Q: The target is the liver-like fatty acid-binding protein from Diabrotica, with this sequence: MVLTGKYTVVGEENFANYLSAMGFPYNYVKYSIDIKQDPDKVTVIKSYEGKSKAVVIPLGVEYEETNALGVVVKCMARFEGDILIVQAGDVTKTYTFTPTGGNIVYKSPISSGKLIFKSDE

The starting nanobody, numbered sequentially like the target, is: EVQLVESGGGLVQAGGSLGLSCSASGLTVSSYFNGWYRQAPGKQREFVARIDYDGSTYYADTVKGRFTISRDNAKNTVYLQMNSLKPEDTAVYYCSSYGSGGRYYWGQGTLVTVSS

Modelled complex:
Amino acid sequence: MVLTGKYTVVGEENFANYLSAMGFPYNYVKYSIDIKQDPDKVTVIKSYEGKSKAVVIPLGVEYEETNALGVVVKCMARFEGDILIVQAGDVTKTYTFTPTGGNIVYKSPISSGKLIFKSDE
Amino acid sequence: EVQLVESGGGLVQAGGSLGLSCSASGLTVSSYFNGWYRQAPGKQREFVARIDYDGSTYYADTVKGRFTISRDNAKNTVYLQMNSLKPEDTAVYYCSSYGSGGRYYWGQGTLVTVSS
């Protein structure tokens, strides 16, 4: 499975400005993710400072995520080729990962930003 | 249909004050995060202030201490009091509501011009 792997944030492009433009009261942190891709879902485990949270992303069906503001967001996820696209309310998240690393692009109506990851293996 | 309508924009001299209002219909402001954003010519729309449904407020660093966001739930209206205005505060000001489903609603904007 193309996305399956362990990755750590190593950089960003305009992500702090993206968060500010969206009115989020926080900065990004250099977290790790463990991605497991199955035929019908993608599981993402986000870890930072000994704490972890899992998000199960079913493909082709609506599901919910709660964002850092506590807002429940209706989401829909699909693949375009090897790229996972998650529509989370008015934000599109695009996961592009390879054996060496990858990125997540966040795009909203008014701003965009990118987190850049390296593979841990 | 959700509508957010801003009012109160105009021309004001530097050092002056101006109050903006945002009247909402089709949603209840107390159930949403309500905010003000602004867009100067040639720039991206930027965050100014937000009031959460529990009444907590947040401000961009550039306006802290000068601007105050508030909400009147009975009138379904959000306000932005702007004091000590500077020419760099010149922009179109938009109110917003953000809530369940992760969708932003926007008003049409009201122009604030601060002259020196």
């Amino acid at each position: 499975m193309v996305l399956t792997g362990k990755y750590t944030v190593v950089g960003e492009e305009n992500f702090a400005n993206y968060l500010s433009a969206m009115g989020f009261p926080y900065n990004y942190v250099k977290y790790s993710i463990d991605i497991k891709q199955d035929p019908d879902k993608v599981t993402v485990i986000k870890s930072y400072e000994g704490k972890s949270k899992a998000v199960v992303i079913p493909l082709g069906v609506e599901y919910e995520e709660t964002n850092a503001l506590g807002v429940v967001v209706k989401c829909m996820a699909r693949f375009e080729g090897d790229i996972l696209i998650v529509q989370a309310g008015d934000v599109t998240k695009t996961y592009t990962f390879t054996p060496t690393g990858g990125n997540i692009v966040y795009k909203s109506p008014i701003s965009s930003g990118k987190l850049i990851f390296k593979s841990d293996e | 249909e959700v509508q957010l309508v801003e009012s109160g924009g105009g021309l004001v001299q530097a050092g002056g004050s101006l109050g903006l209002s945002c009247s909402a219909s089709g949603l209840t402001v107390s159930s949403y995060f309500n905010g003000w954003y602004r867009q100067a010519p040639g720039k991206q729309r930027e965050f100014v202030a937000r009031i959460d449904y529990d009444g907590s407020t947040y401000y961009a660093d550039t306006v802290k201490g000068r601007f105050t966001i508030s909400r009147d739930n009975a009138k379904n209206t959000v306000y932005l009091q702007m004091n000590s205005l500077k020419p760099e505060d010149t922009a179109v000001y938009y109110c917003s509501s953000y809530g369940s489903g992760g969708r932003y609603y926007w008003g049409q904007g009201t122009l604030v011009t601060v002259s020196s």

A: Every structure and outcome here is computed, and none has been confirmed by experiment.

Q: The first mutant combines F33Y and Y104M. The binder's Phe33, in CDR1, rests against the target's Leu69 and Val71. Its Tyr104, in CDR3, touches the target's Met22 and hydrogen-bonds through its backbone to Asp90. What would you expect these swaps to do to binding?

A: Probably weaken it. Tyr33 keeps its neighbours and adds a hydrogen bond to the Leu69 backbone, while Met104 holds Asp90 but loses Met22. The starting design remains the current lead.

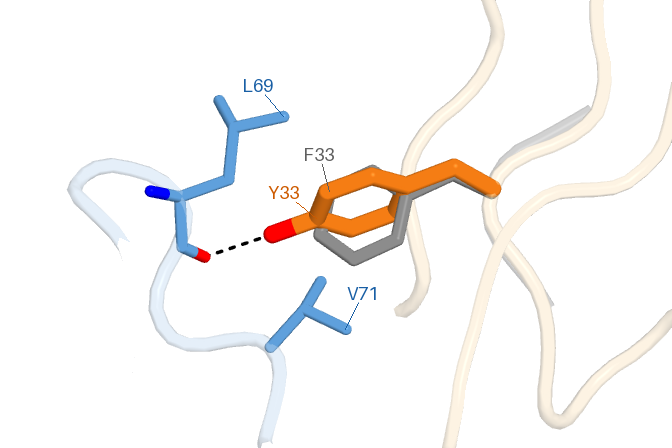
F33Y beside the target's Leu69 and Val71, with the old side chain gray, the new one orange and target residues blue. In every panel, a dashed line is a polar contact in that particular model; the text goes by what most predictions agree on, which may be fewer bonds.

Q: After Y104M alone, replacing the ring that touches Met22, does the nanobody bind more or less avidly?

A: Less avidly, the prediction says. The backbone bond to Asp90 survives, but the Met22 contact goes again. A flexible methionine probably covers this hydrophobic spot less well than a broad ring.

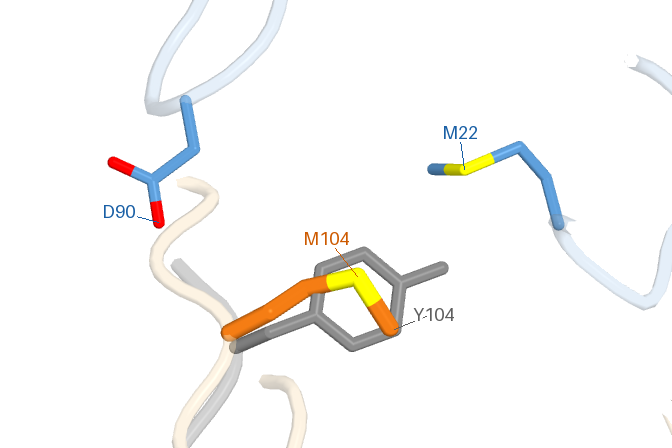
Y104M with the target's Met22 and Asp90.

Q: The binder's Ser31 has no steady target contact, while its Gly102 forms a backbone-to-backbone hydrogen bond with Asp90. Do S31K and G102N make it a weaker binder?

A: Yes, much weaker in the prediction, with no reliable bound arrangement. A side chain at 102 may crowd the close backbone approach, though this pair cannot isolate that.

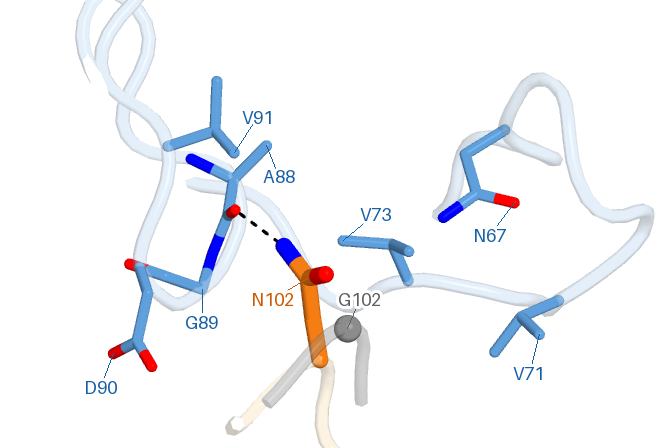
G102N among target residues including Val71, Val73, Gly89 and Asp90.

Q: The binder's Gly101 bonds to the backbone of the target's Val72, and Tyr104 meets Met22 and Asp90. What do you expect from G101L with Y104H?

A: Probably a large loss of binding. The complex becomes too uncertain to read contacts from. Leucine could hinder the backbone pairing, and the smaller, more polar histidine could suit Met22 poorly.

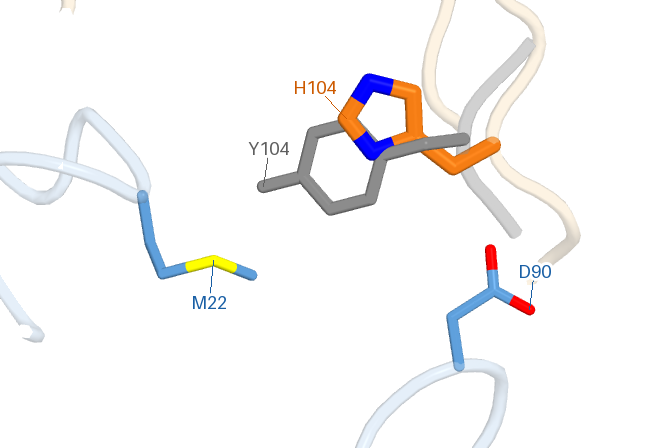
Y104H laid onto the earlier design's pose, near the target's Met22 and Asp90.

Q: In CDR2, Arg50 hydrogen-bonds to the backbone of the target's Gly23. In CDR3, Gly99 only grazes Val71. After R50S and G99N, is binding more or less avid?

A: Far less avid, it seems, and the nanobody finds no dependable placement. Serine is probably too short to reach Gly23, but the swap at 99 may contribute too.

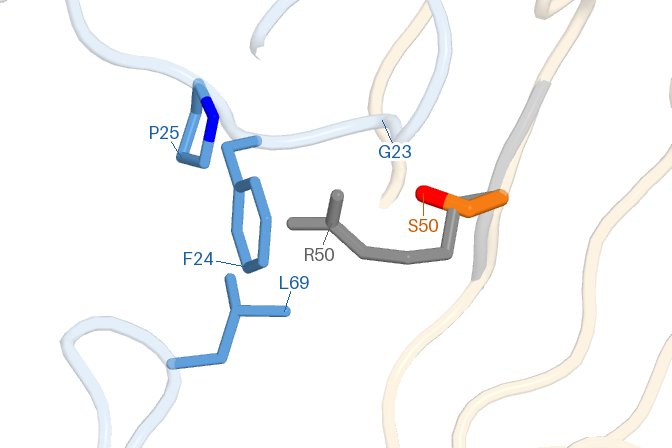
R50S laid onto the earlier design's pose, near the target's Gly23, Phe24, Pro25 and Leu69.

Q: Do G101A and Y104L, at the binder's contacts with Val72 and with Met22 and Asp90, weaken binding?

A: Yes, the predicted drop is large, and no trustworthy complex emerges. Even a methyl group may disturb the loop at 101, or leucine may be a poor substitute for the ring at 104.

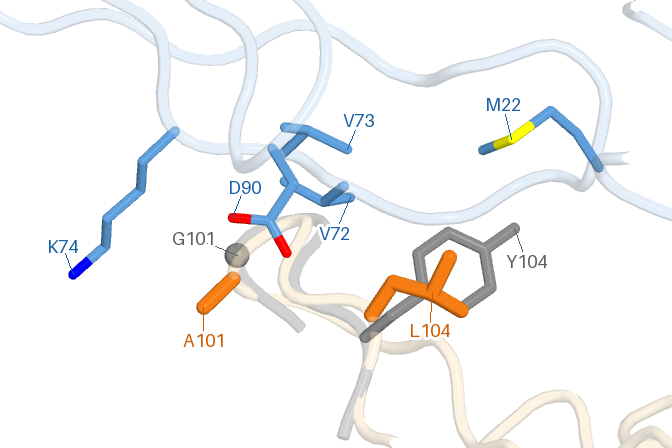
G101A and Y104L near the target's Met22, Val72, Lys74 and Asp90.

Q: What would you expect from F33W alone, changing the ring that lies against Leu69 and Val71?

A: Probably much weaker binding, with the docking left uncertain. Tryptophan is hydrophobic like those target residues, so its extra bulk is the likelier problem.

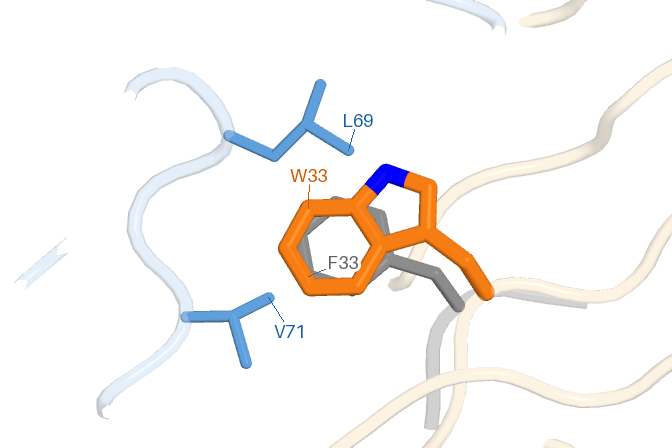
F33W beside the target's Leu69 and Val71.

Q: The binder's Tyr58, in CDR2, leans on the target's Pro25, and Tyr104 touches Met22 and Asp90. After Y58T and Y104F, is binding more or less avid?

A: Apparently neither; predicted binding is about the same, so the starting design stays the current lead. Thr58 lets go of Pro25, Phe104 keeps both partners, and the framework's Gln44 now touches the target's Ile110 and Ser111. This suggests that the ring at 104 matters more than its hydroxyl, and that the Pro25 contact can be spared or offset.

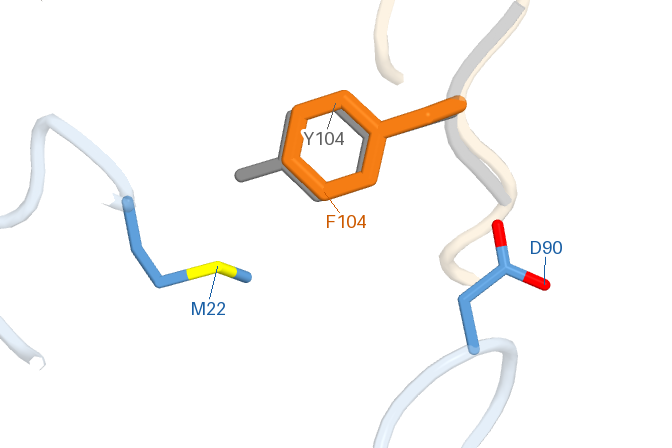
Y104F with the target's Met22 and Asp90.

Q: Ser56 in CDR2 has no steady contact, and Ser100 in CDR3 just brushes the target's Val71 and Val72. Do S56G and S100D make a weaker binder?

A: No, a stronger one by prediction, and this mutant becomes the current lead. Neither new residue steadily touches the target, but hydrogen bonds appear elsewhere: from the binder's Gln44 to Ser111, and between backbones from its Phe47 to Ala21 and its Gly101 to Lys74. The swaps may adjust how the loops sit, though their shares cannot be separated.

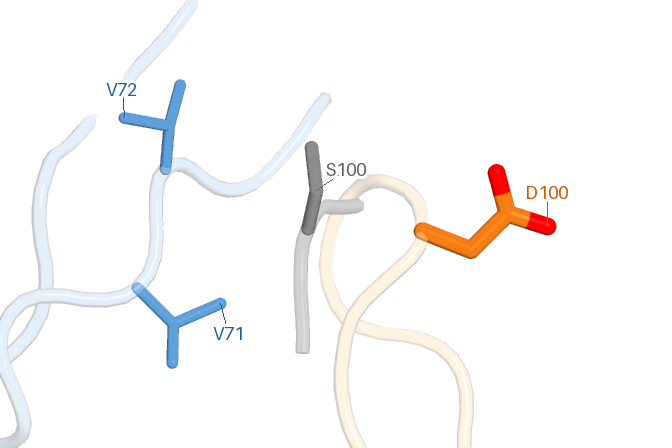
S100D near the target's Val71 and Val72.

Q: On that lead, what should G102S do, given the glycine's backbone bond to Asp90?

A: Probably weaken binding greatly. No convincing complex remains. Since this swap comes alone and serine is small, the position seems to need glycine's lack of bulk or its freedom to adopt unusual backbone angles.

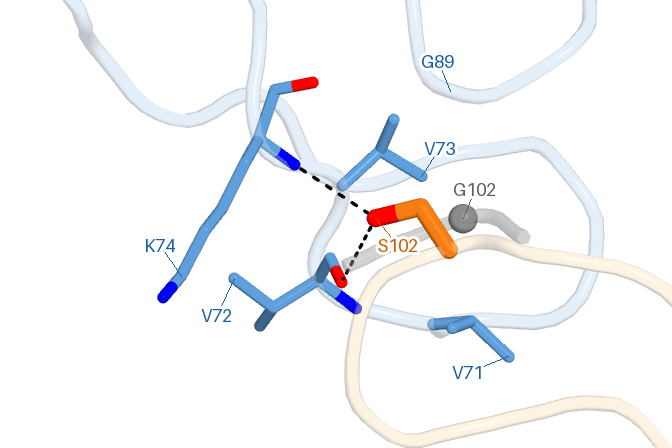
G102S near the target's Val71, Val72, Val73, Lys74 and Gly89.

Q: Phe33 still meets Leu69 and Val71, and Tyr104 meets Met22 and Asp90. After F33Y with Y104S, is binding more or less avid?

A: Far less avid, it appears, with no settled binding position. Serine offers little surface to cover Met22, which is a plausible cause, although Tyr33 may add to the loss.

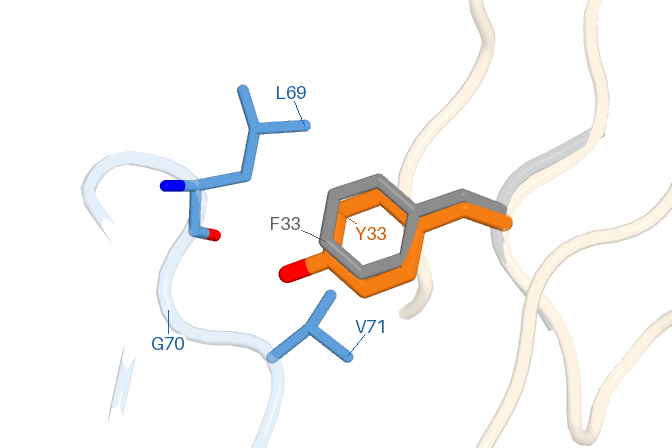
F33Y laid onto the earlier design's pose, beside the target's Leu69, Gly70 and Val71.

Q: Neither Ser31 in CDR1 nor Asp54 in CDR2 touches the target steadily. Do S31N and D54E weaken binding?

A: No, they are predicted to strengthen it, and both join the current lead. The new residues also lack steady contacts, while the binder's Arg50 gains one with Leu69. The effect looks indirect, and the contacts do not really explain it.

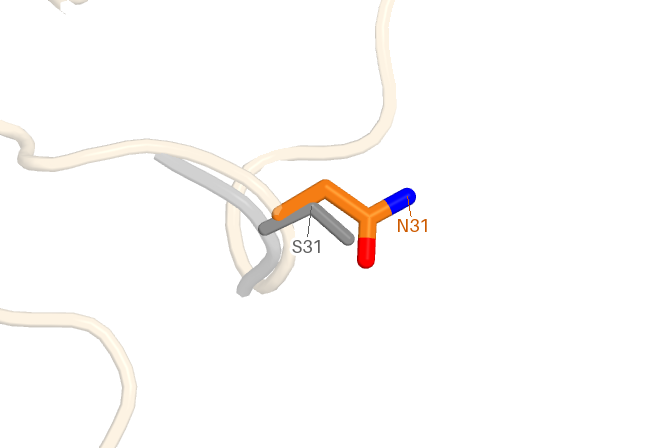
S31N, with no target residue close enough to be drawn.

Q: Tyr53 in CDR2 lightly touches the target's Val71, and Gly102 bonds to Asp90. What do you expect from Y53F with G102N?

A: Probably far weaker binding. Phe53 has no steady contact, and Asn102 lies against Val73 and Lys74 instead of bonding to Asp90. Gly101 also loses its backbone bond to Lys74. A side chain at 102 seems to displace the loop, consistent with the serine result, though Y53F may play a part.

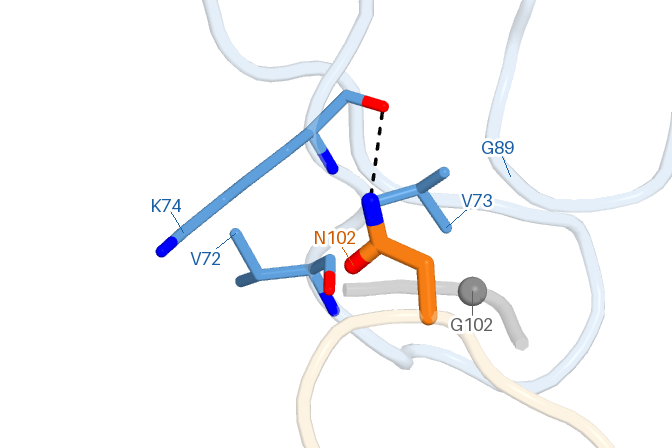
G102N near the target's Val72, Val73, Lys74 and Gly89.

Q: After Y104D alone, at the contact with Met22 and Asp90, is binding more or less avid?

A: Much less avid, by prediction, and the nanobody cannot be placed with confidence. Aspartate removes the ring and brings a negative charge near hydrophobic Met22 and acidic Asp90, both likely poor matches.

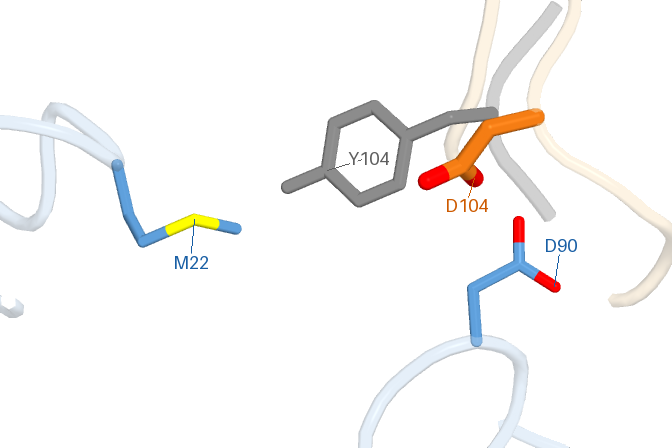
Y104D laid onto the earlier design's pose, near the target's Met22 and Asp90.

Q: Tyr98 in CDR3 hydrogen-bonds to the target's Asn67 and, like Phe33, rests against Leu69 and Val71. Do F33Y and Y98N weaken binding?

A: Yes, sharply in the prediction, leaving no credible bound structure. Asparagine can form hydrogen bonds but probably lacks tyrosine's reach and hydrophobic face. Its effect is not isolated from that of Tyr33.

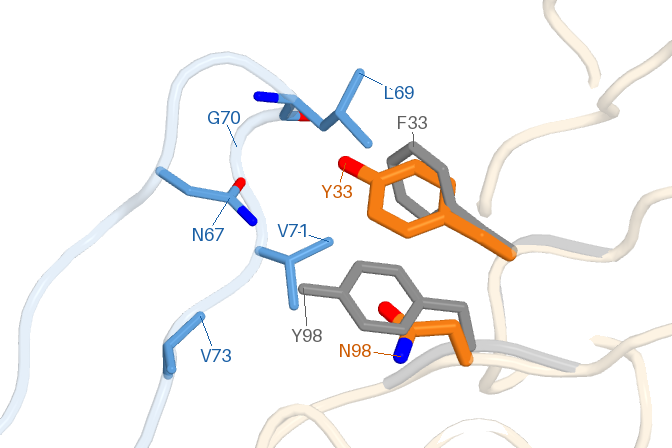
F33Y and Y98N laid onto the earlier design's pose, near target residues including Asn67, Leu69 and Val71.

Q: What about Y98R with R103H? Tyr98 contacts Asn67, Leu69 and Val71, and the binder's Arg103 lies against Asp90.

A: Binding probably falls a long way, and the arrangement is again unresolved. Arginine at 98 would put a charge against a hydrophobic patch, while histidine at 103 may give up an attraction to Asp90. Either could be responsible.

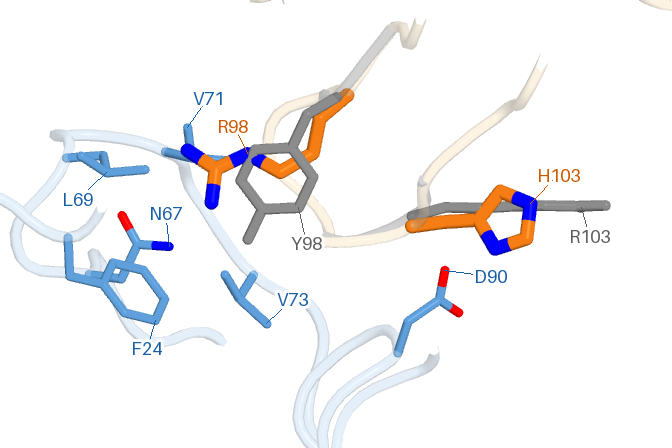
Y98R and R103H laid onto the earlier design's pose, near target residues including Asn67, Leu69, Val71 and Asp90.

Q: After F33V, replacing the ring against Leu69 and Val71, is binding more or less avid?

A: More avid, the prediction suggests, so this becomes the current lead. Val33 keeps Val71 and gives up Leu69, while the binder's Tyr53 now settles against Val71. Together with the tryptophan result, this hints at a tight space where a smaller hydrophobic side chain lets its neighbours approach.

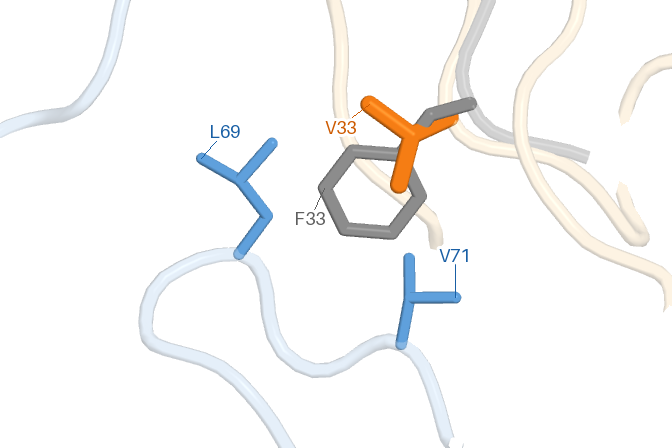
F33V beside the target's Leu69 and Val71.

Q: Which design is best overall?

A: That one, carrying S31N, F33V, D54E, S56G and S100D. It is predicted to bind far better than the start, with a confidently modelled interface. Its sequence is: EVQLVESGGGLVQAGGSLGLSCSASGLTVSNYVNGWYRQAPGKQREFVARIDYEGGTYYADTVKGRFTISRDNAKNTVYLQMNSLKPEDTAVYYCSSYGDGGRYYWGQGTLVTVSS

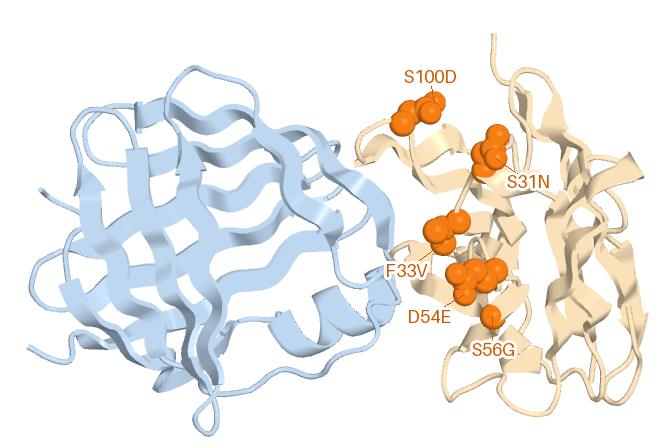
The whole final complex, with the target pale blue, the binder pale orange and side chains that differ from the start as orange spheres.

Q: What does this target want from a binder?

A: The predictions favor hydrophobic cover for the target's Leu69 and Val71, supplied by a compact Val33, Tyr53 and Tyr98, which also hydrogen-bonds to Asn67. They favor glycine at binder position 102, and less certainly at 101, where the backbone pairs with Asp90 and Lys74 respectively. Position 104 does best with tyrosine or phenylalanine against Met22.

Around these, the binder's Arg50, Tyr37 and Phe47 bond to the target backbone at Gly23, Met22 and Ala21, and its Tyr37, Arg45 and Trp106 surround Ile110. Of that group only Arg50 is varied, and only in a pair.

The predictions argue against extra bulk at 33, a side chain at 102 and giving up the six-membered ring at 104, and more tentatively against replacing Tyr98 or Arg50. They also leave room for gains from loop positions that make no steady contact with the target.